# Substitutions in a nanobody against a bacterial PIN domain nuclease

Target, a bacterial PIN domain nuclease: MSAIVLLDTSIYMNVLDIPGWNQHREIVLADFGTKIDNSDIFLLPMAAIWETGNHIARLADGATRRKYADLLVKDVQLAITGQHPYRPTHFPNRDEFQRWLGTFPDYAMRNKTPAKTTEGISLSDCSIINEFYRTCEKHPMSNVYIWSLDLDLNSYVQCA

Starting nanobody, numbered sequentially along the chain: DVQLVESGGGLVQAGGSLRLSCAASGFMIEDYLLYWGRQAPGKGREWVSFIFPNGETIAYASSVKGRFTISRDNAKNTLYLQMNNLKPEDTALYYCAKRSQYYDDKDESWGQGTQVTVSS

In silico complex, binder last:
Amino acid sequence: MSAIVLLDTSIYMNVLDIPGWNQHREIVLADFGTKIDNSDIFLLPMAAIWETGNHIARLADGATRRKYADLLVKDVQLAITGQHPYRPTHFPNRDEFQRWLGTFPDYAMRNKTPAKTTEGISLSDCSIINEFYRTCEKHPMSNVYIWSLDLDLNSYVQCA
Amino acid sequence: DVQLVESGGGLVQAGGSLRLSCAASGFMIEDYLLYWGRQAPGKGREWVSFIFPNGETIAYASSVKGRFTISRDNAKNTLYLQMNNLKPEDTALYYCAKRSQYYDDKDESWGQGTQVTVSS
């Protein structure tokens, strides 16, 4: 019925209206509205936050970089309180980091998509996939999935 | 005691305007996703518009985009919906709601609604 939904970077950049990464914003926000109607629970993975910050740093204009950096910080600070439309996943502790980092060589060996045979699964995607499985383990009776504009992550979704 | 109380509904001619208010108590509106939903007679509930706590992420259902405007006044702890160019198909019970991201959904609240009736 309701689901636990992890936002990937492509979704989050559209939500924040990041220049150059916002061309799907209308569809993303409409889908968000539908998921709200379904009483879905939203998680914001740390990798999505980190990558969005990196994209903001590459914006050409300093005033624009400042504007979107302020928005990101405000949005994430509000999400940390657990009172927002999404909640950040926790920072991994030492043992958690070692465990998911150890999965990266296998993910990096695989093609990013069937169509992108010269590119592997990124460390950021590996982090999100590991948070997906951690969420499945903590909520075995829940429907859990990664919300992405990139169909590649669906190839690695195998929660019971 | 969390409460959401809608007001501002009524009977209006097609092409007219109404401004709905949602007075909140027991929580700070800037801390939550807030939205307007509606339910037409014999139909399910549907979202109309939402505003994120960041105040910058705002969305509208396609059926109302360009005609309705969501806003909030944090000092008055009140959410608004300005409805312009109303159509008979906008006739519905309009309600506001808040959401948080608790796994058990304990912190989802909504008001009783205010009736909007648009005559042709």
């Amino acid at each position: 019925m309701s689901a636990i939904v992890l936002l990937d970077t492509s979704i989050y950049m559209n939500v924040l209206d990041i220049p150059g990464w916002n061309q799907h914003r209308e569809i993303v926000l409409a889908d968000f509205g539908t998921k709200i109607d379904n009483s879905d629970i939203f998680l914001l993975p740390m990798a999505a936050i980190w990558e969005t910050g990196n994209h903001i740093a590459r914006l050409a204009d300093g005033a624009t970089r400042r504007k979107y950096a302020d928005l990101l910080v405000k949005d994430v600070q509000l999400a940390i309180t657990g009172q927002h439309p999404y909640r950040p996943t926790h920072f991994p502790n030492r043992d958690e980091f070692q465990r998911w980092l150890g999965t990266f060589p296998d993910y990096a060996m695989r093609n990013k998509t069937p169509a992108k045979t010269t590119e592997g699964i990124s460390l950021s995607d590996c982090s999100i996939i590991n948070e997906f499985y951690r969420t499945c383990e903590k909520h075995p009776m829940s429907n859990v999935y990664i919300w992405s504009l990139d169909l590649d992550l669906n190839s690695y979704v195998q929660c019971a | 005691d969390v409460q959401l109380v809608e007001s501002g509904g009524g009977l209006v001619q097609a092409g007219g305007s109404l401004r709905l208010s949602c007075a909140a108590s027991g929580f700070m509106i800037e801390d939550y996703l807030l939205y307007w939903g509606r339910q037409a007679p014999g139909k399910g509930r549907e979202w109309v518009s939402f505003i994120f706590p960041n105040g910058e992420t705002i969305a509208y259902a396609s059926s109302v985009k360009g005609r309705f405007t969501i806003s909030r006044d944090n000092a008055k702890n009140t959410l608004y919906l300005q409805m312009n160019n109303l159509k008979p198909e906008d006739t519905a019970l309009y309600y506001c709601a808040k959401r948080s991201q608790y796994y058990d959904d304990k912190d989802e609240s909504w008001g009783q609604g205010t009736q909007v009736t648009v005559s042709s």

Nothing here is measured in a lab: the structures are predictions, and each effect is judged by a computed score.

## 1. F52→R and Q101→F

In the starting nanobody, F52 in CDR2 rests against target V15, F32, P85 and Y86. Q101 in CDR3 hydrogen-bonds to the backbone of target F42 and P85 and lies along H84, P85 and Y86.

Predicted binding is greatly reduced, so the starting design remains the parent. The variant cannot be placed reliably on the target. Putting a charge in a hydrophobic patch and removing a hydrogen-bonding amide could each be responsible.

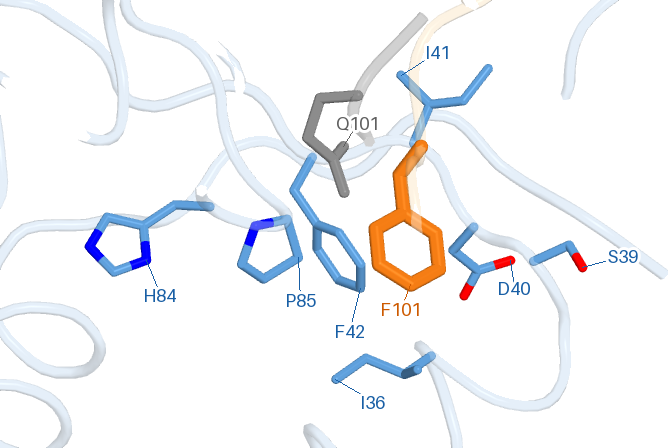
Q101→F near target F42, H84 and P85, with the old side chain gray, the new one orange and target residues blue. Only one of the repeated predictions is pictured each time, with dashes for its possible hydrogen bonds; the text counts only contacts that most of the models share.

## 2. Y102→R and D105→E

Both CDR3 positions are peripheral: Y102 grazes target I41 and G82, and D105 has no consistent partner.

The pair is predicted to boost binding, and this variant becomes the parent. E105 only brushes target I41, R102 sits near the similarly charged target R87, and nanobody R99 loses its packing against target S39. These contacts do not explain the gain, and neither substitution can be credited alone.

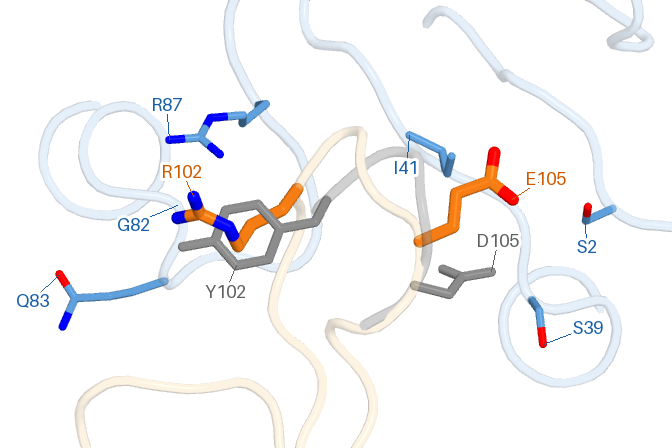
Y102→R and D105→E with target I41, G82 and R87.

## 3. T57→D

T57 in CDR2 makes only glancing contact with target V15, R25 and L29.

Aspartate brings a large predicted loss. It forms a salt bridge with target R25, but nanobody Q101 loses its hydrogen bond and packing with target F42, and P53 leaves target L78. The new ion pair may not repay the cost of desolvating a carboxylate and disturbing other contacts.

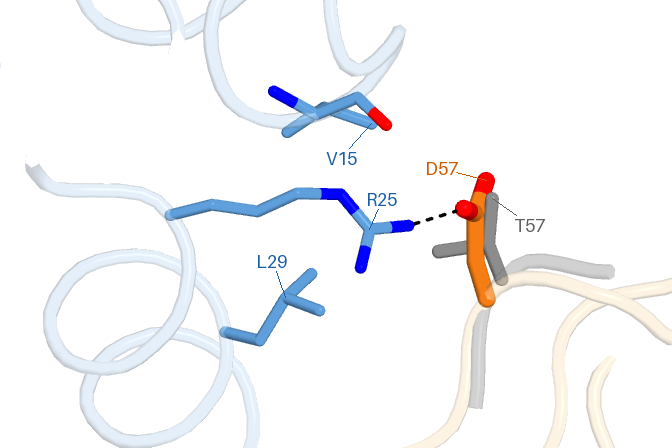
T57→D beside target V15, R25 and L29.

## 4. F50→L and A59→K

In CDR2, F50 covers L29, F32, G33 and I36 on a target helix, and A59 also touches L29.

This variant is far inferior by the score, and its placement is too uncertain to read contacts from. Leucine may cover the helix less well, or lysine may be too long and polar beside target L29.

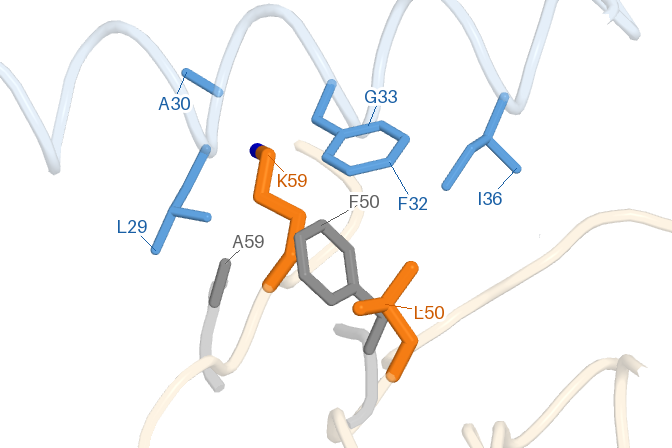
F50→L and A59→K against target L29, F32, G33 and I36.

## 5. F52→V and T57→W

The parent's F52 nestles among target V15, F32, H84, P85 and Y86, while its T57 skims V15, R25 and L29.

Together the substitutions are predicted to destabilize the complex severely. No dependable binding geometry emerges. Shrinking one side chain could leave a gap, and enlarging the other could cause crowding, but this variant cannot separate the two.

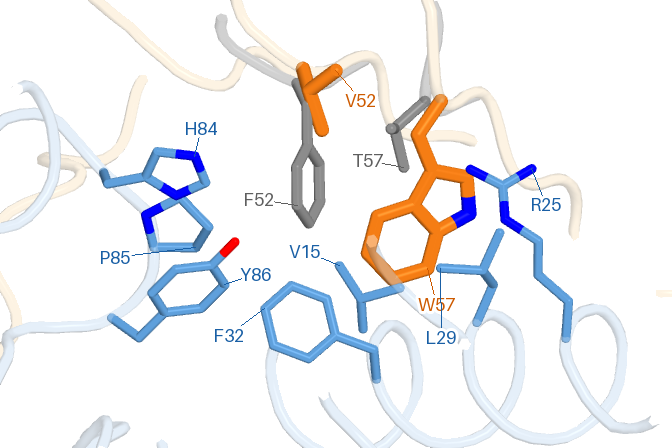
F52→V and T57→W laid onto the parent's pose, with target V15, R25, F32 and Y86.

## 6. Q101→E

Nanobody Q101 hydrogen-bonds to the backbone of target F42 and packs against F42, H84, P85 and Y86. Its own backbone pairs with target G82 and H84.

Predicted binding is sharply reduced. E101 still lies against the target loop, and nanobody D104 gains a salt bridge with target R87, but the bonds to F42 and G82 disappear. Glutamate has glutamine's shape without its side-chain hydrogen-bond donor, which probably makes it a poor partner for backbone carbonyls.

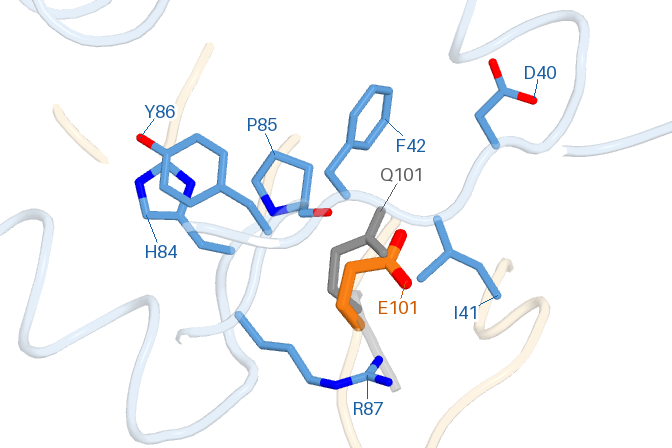
Q101→E among target F42, H84, P85, Y86 and R87.

## 7. Q101→I

Here the same glutamine, with its bond to the target F42 backbone, gives way to a branched hydrocarbon.

The result is a predicted loss, though a smaller one than with glutamate. I101 packs against target I41, F42, P85 and R87 and keeps the backbone bond to H84, but lacks those to F42 and G82. Nonpolar packing seems to replace only part of what the amide supplies.

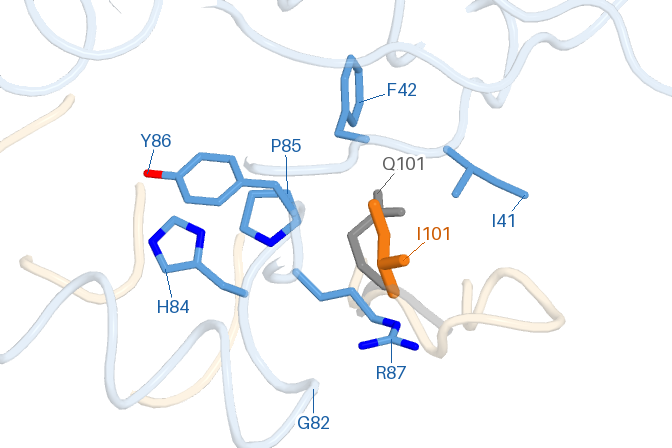
Q101→I with target I41, F42, P85 and R87.

## 8. F50→V and S100→M

Nanobody F50 spans the target helix from L29 to I36, whereas S100 in CDR3 just reaches target G82 and H84.

The combination is predicted to diminish binding greatly. V50 retains only a faint contact with target I36, M100 engages no more than serine did, and nanobody F52 loses target Y86. Lost helix coverage is the likelier cause, although methionine may contribute.

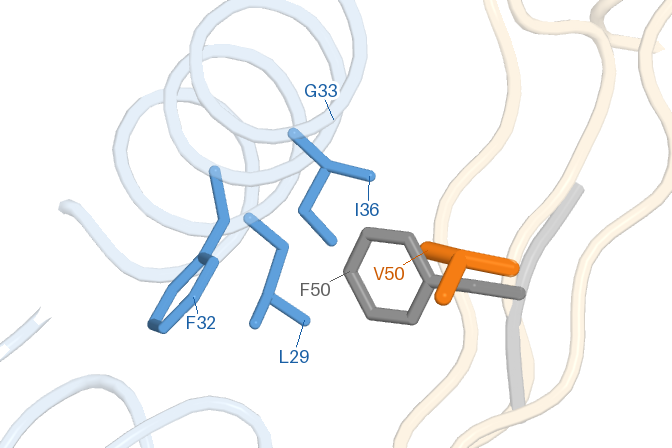
F50→V facing target L29, F32, G33 and I36.

## 9. N54→D

N54 in CDR2 leans on target L71.

Predicted binding is essentially unchanged, and the parent is kept. D54 has only a light contact with L71, suggesting that this packing contributes little.

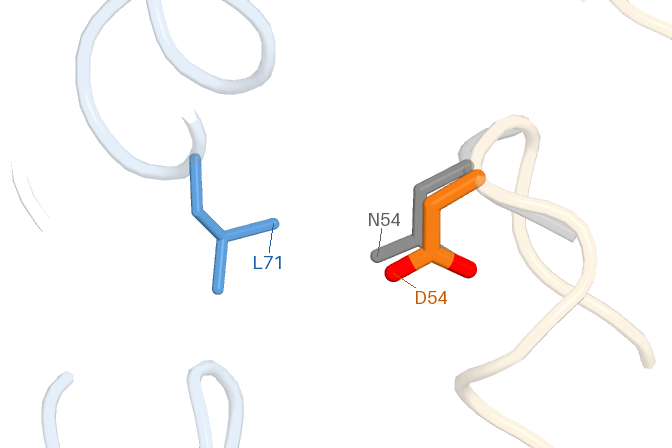
N54→D next to target L71.

## 10. Y32→A and R99→Y

Nanobody Y32 in CDR1 packs against target Q83, and R99 in CDR3 hydrogen-bonds to the backbone of target D40.

By the score, this variant is inferior to the parent. Y99 keeps the D40 bond and adds packing with target I36, F42 and P85, but nanobody Q101 loses its own packing on the last two. A32 hardly reaches Q83. Competition between Y99 and Q101, removal of the Y32 ring, or both could account for the loss.

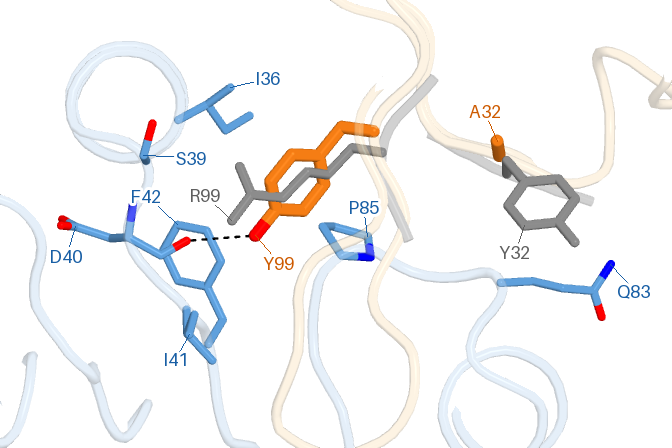
Y32→A and R99→Y with target I36, D40, F42, Q83 and P85.

## 11. N54→W

This substitution puts a large aromatic ring where the nanobody's asparagine meets target L71.

The variant is about level with the parent by the score and is not carried forward. W54 lies against target K74 and L78 instead. Since both aspartate and tryptophan are tolerated, the position probably sits on an accommodating rim of the interface.

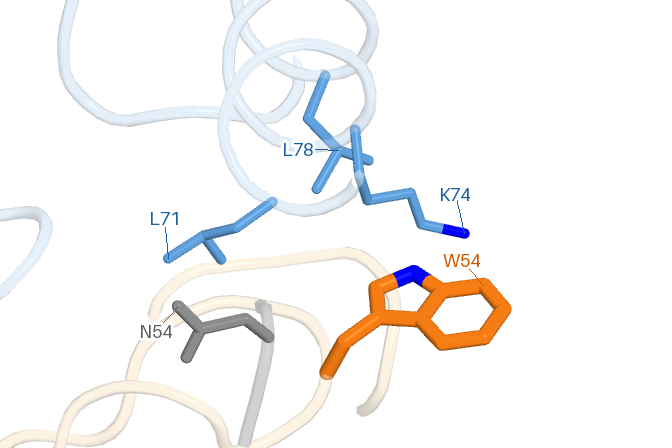
N54→W alongside target L71, K74 and L78.

## 12. P53→Y and A59→V

In CDR2, P53 contacts target L78 and H84, and A59 contacts target L29.

A large predicted loss follows. Y53 meets target Q83 and H84 and V59 stays on L29, but the nanobody shifts. Its Y35 loses target I36, its F50 loses L29, and framework W47 loses a backbone hydrogen bond to target D37. Added bulk at either site, or the loss of proline's rigidity, may change how it sits on the helix.

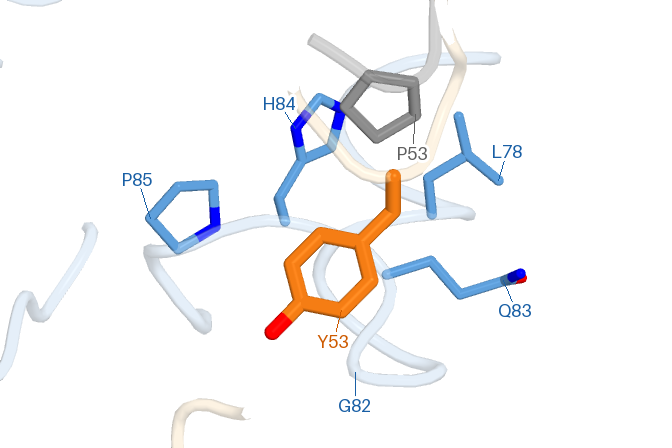
P53→Y near target L78, Q83 and H84.

## 13. F52→V

This time valine alone replaces the nanobody ring that contacts target V15, F32, H84, P85 and Y86.

The substitution is predicted to destabilize the complex strongly. V52 only skims target D75 and H84, and nanobody Q101 loses its packing on target F42. Valine appears too short to fill this pocket, so it could have been enough to cause the loss in variant 5.

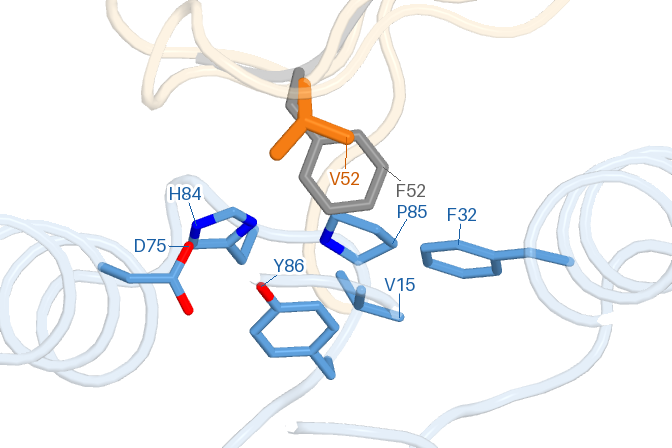
F52→V amid target V15, F32, D75, H84 and Y86.

## 14. T57→R

Nanobody T57, lightly touching target V15, R25 and L29, now takes a long, positively charged side chain.

Predicted binding is much reduced. R57 makes a salt bridge with target D75 but also approaches the positive target R25. With aspartate also unfavorable, the site seems to prefer a small, neutral residue over either charge.

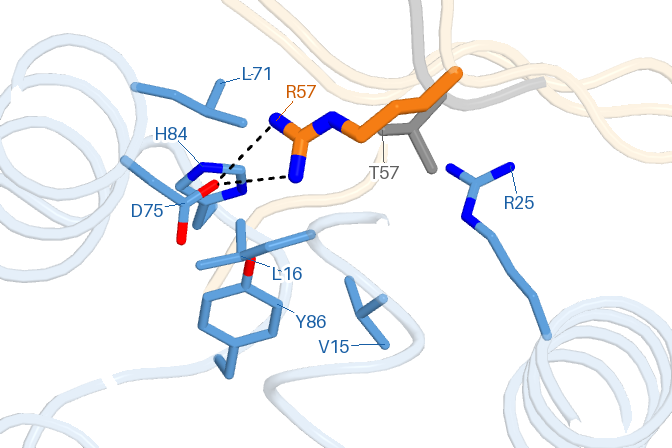
T57→R with target V15, R25 and D75.

## 15. L33→F

L33 in CDR1 sits against target I36 and P85.

Phenylalanine gives a predicted gain and is kept. F33 retains both contacts, adds target F32, and forms a backbone-to-backbone hydrogen bond with target Q83. Nanobody R99 also gains packing on P85, and K106 a hydrogen bond to target S39. The larger ring likely fills hydrophobic space between the target's helix and loop.

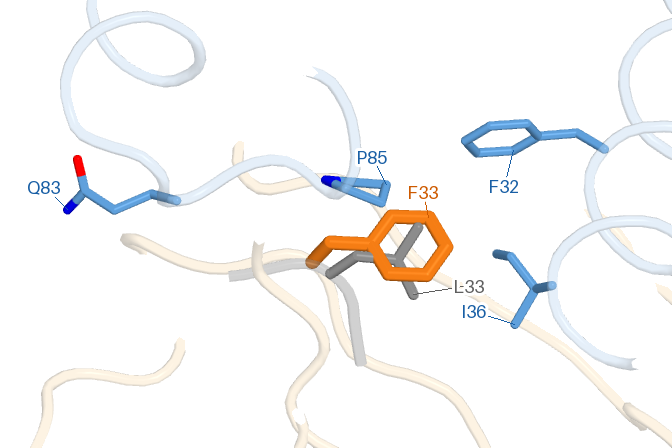
L33→F with target F32, I36, Q83 and P85.

## What this target wants from a binder

The best design is variant 15, which carries L33→F, Y102→R and D105→E. It is far superior to the start by the score, and its interface is predicted with confidence.

Final sequence: DVQLVESGGGLVQAGGSLRLSCAASGFMIEDYFLYWGRQAPGKGREWVSFIFPNGETIAYASSVKGRFTISRDNAKNTLYLQMNNLKPEDTALYYCAKRSQRYDEKDESWGQGTQVTVSS

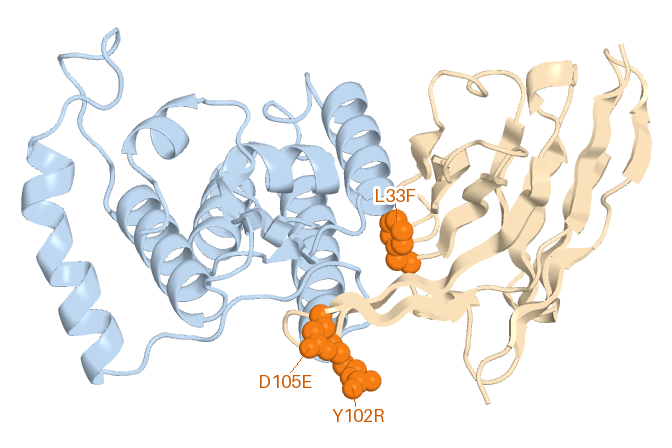
The whole final complex, with the target pale blue, the nanobody pale orange and side chains that differ from the start as orange spheres.

The predictions favor an aromatic core at nanobody positions 33, 50 and 52, covering the target's L29–I36 helix face and H84–Y86 loop. Single substitutions support phenylalanine at 33 and 52, while the case for F50 rests on paired changes. Nanobody Y35, W47 and A59 extend the helix contact, and K65 pairs with target E26.

In CDR3, they favor glutamine at 101, whose neutral amide can bond to the target backbone. R102 and E105 are favored as a pair, for unclear reasons. In CDR2, position 54 tolerates very different side chains, while 57 does best with threonine, which in the final model hydrogen-bonds to target R25.

The predictions argue against shrinking the core rings, placing a charge at 57 or an acid at 101, and enlarging 53 and 59 together. A new salt bridge is not reason enough to keep a substitution, since one appears in several of the variants with large predicted losses.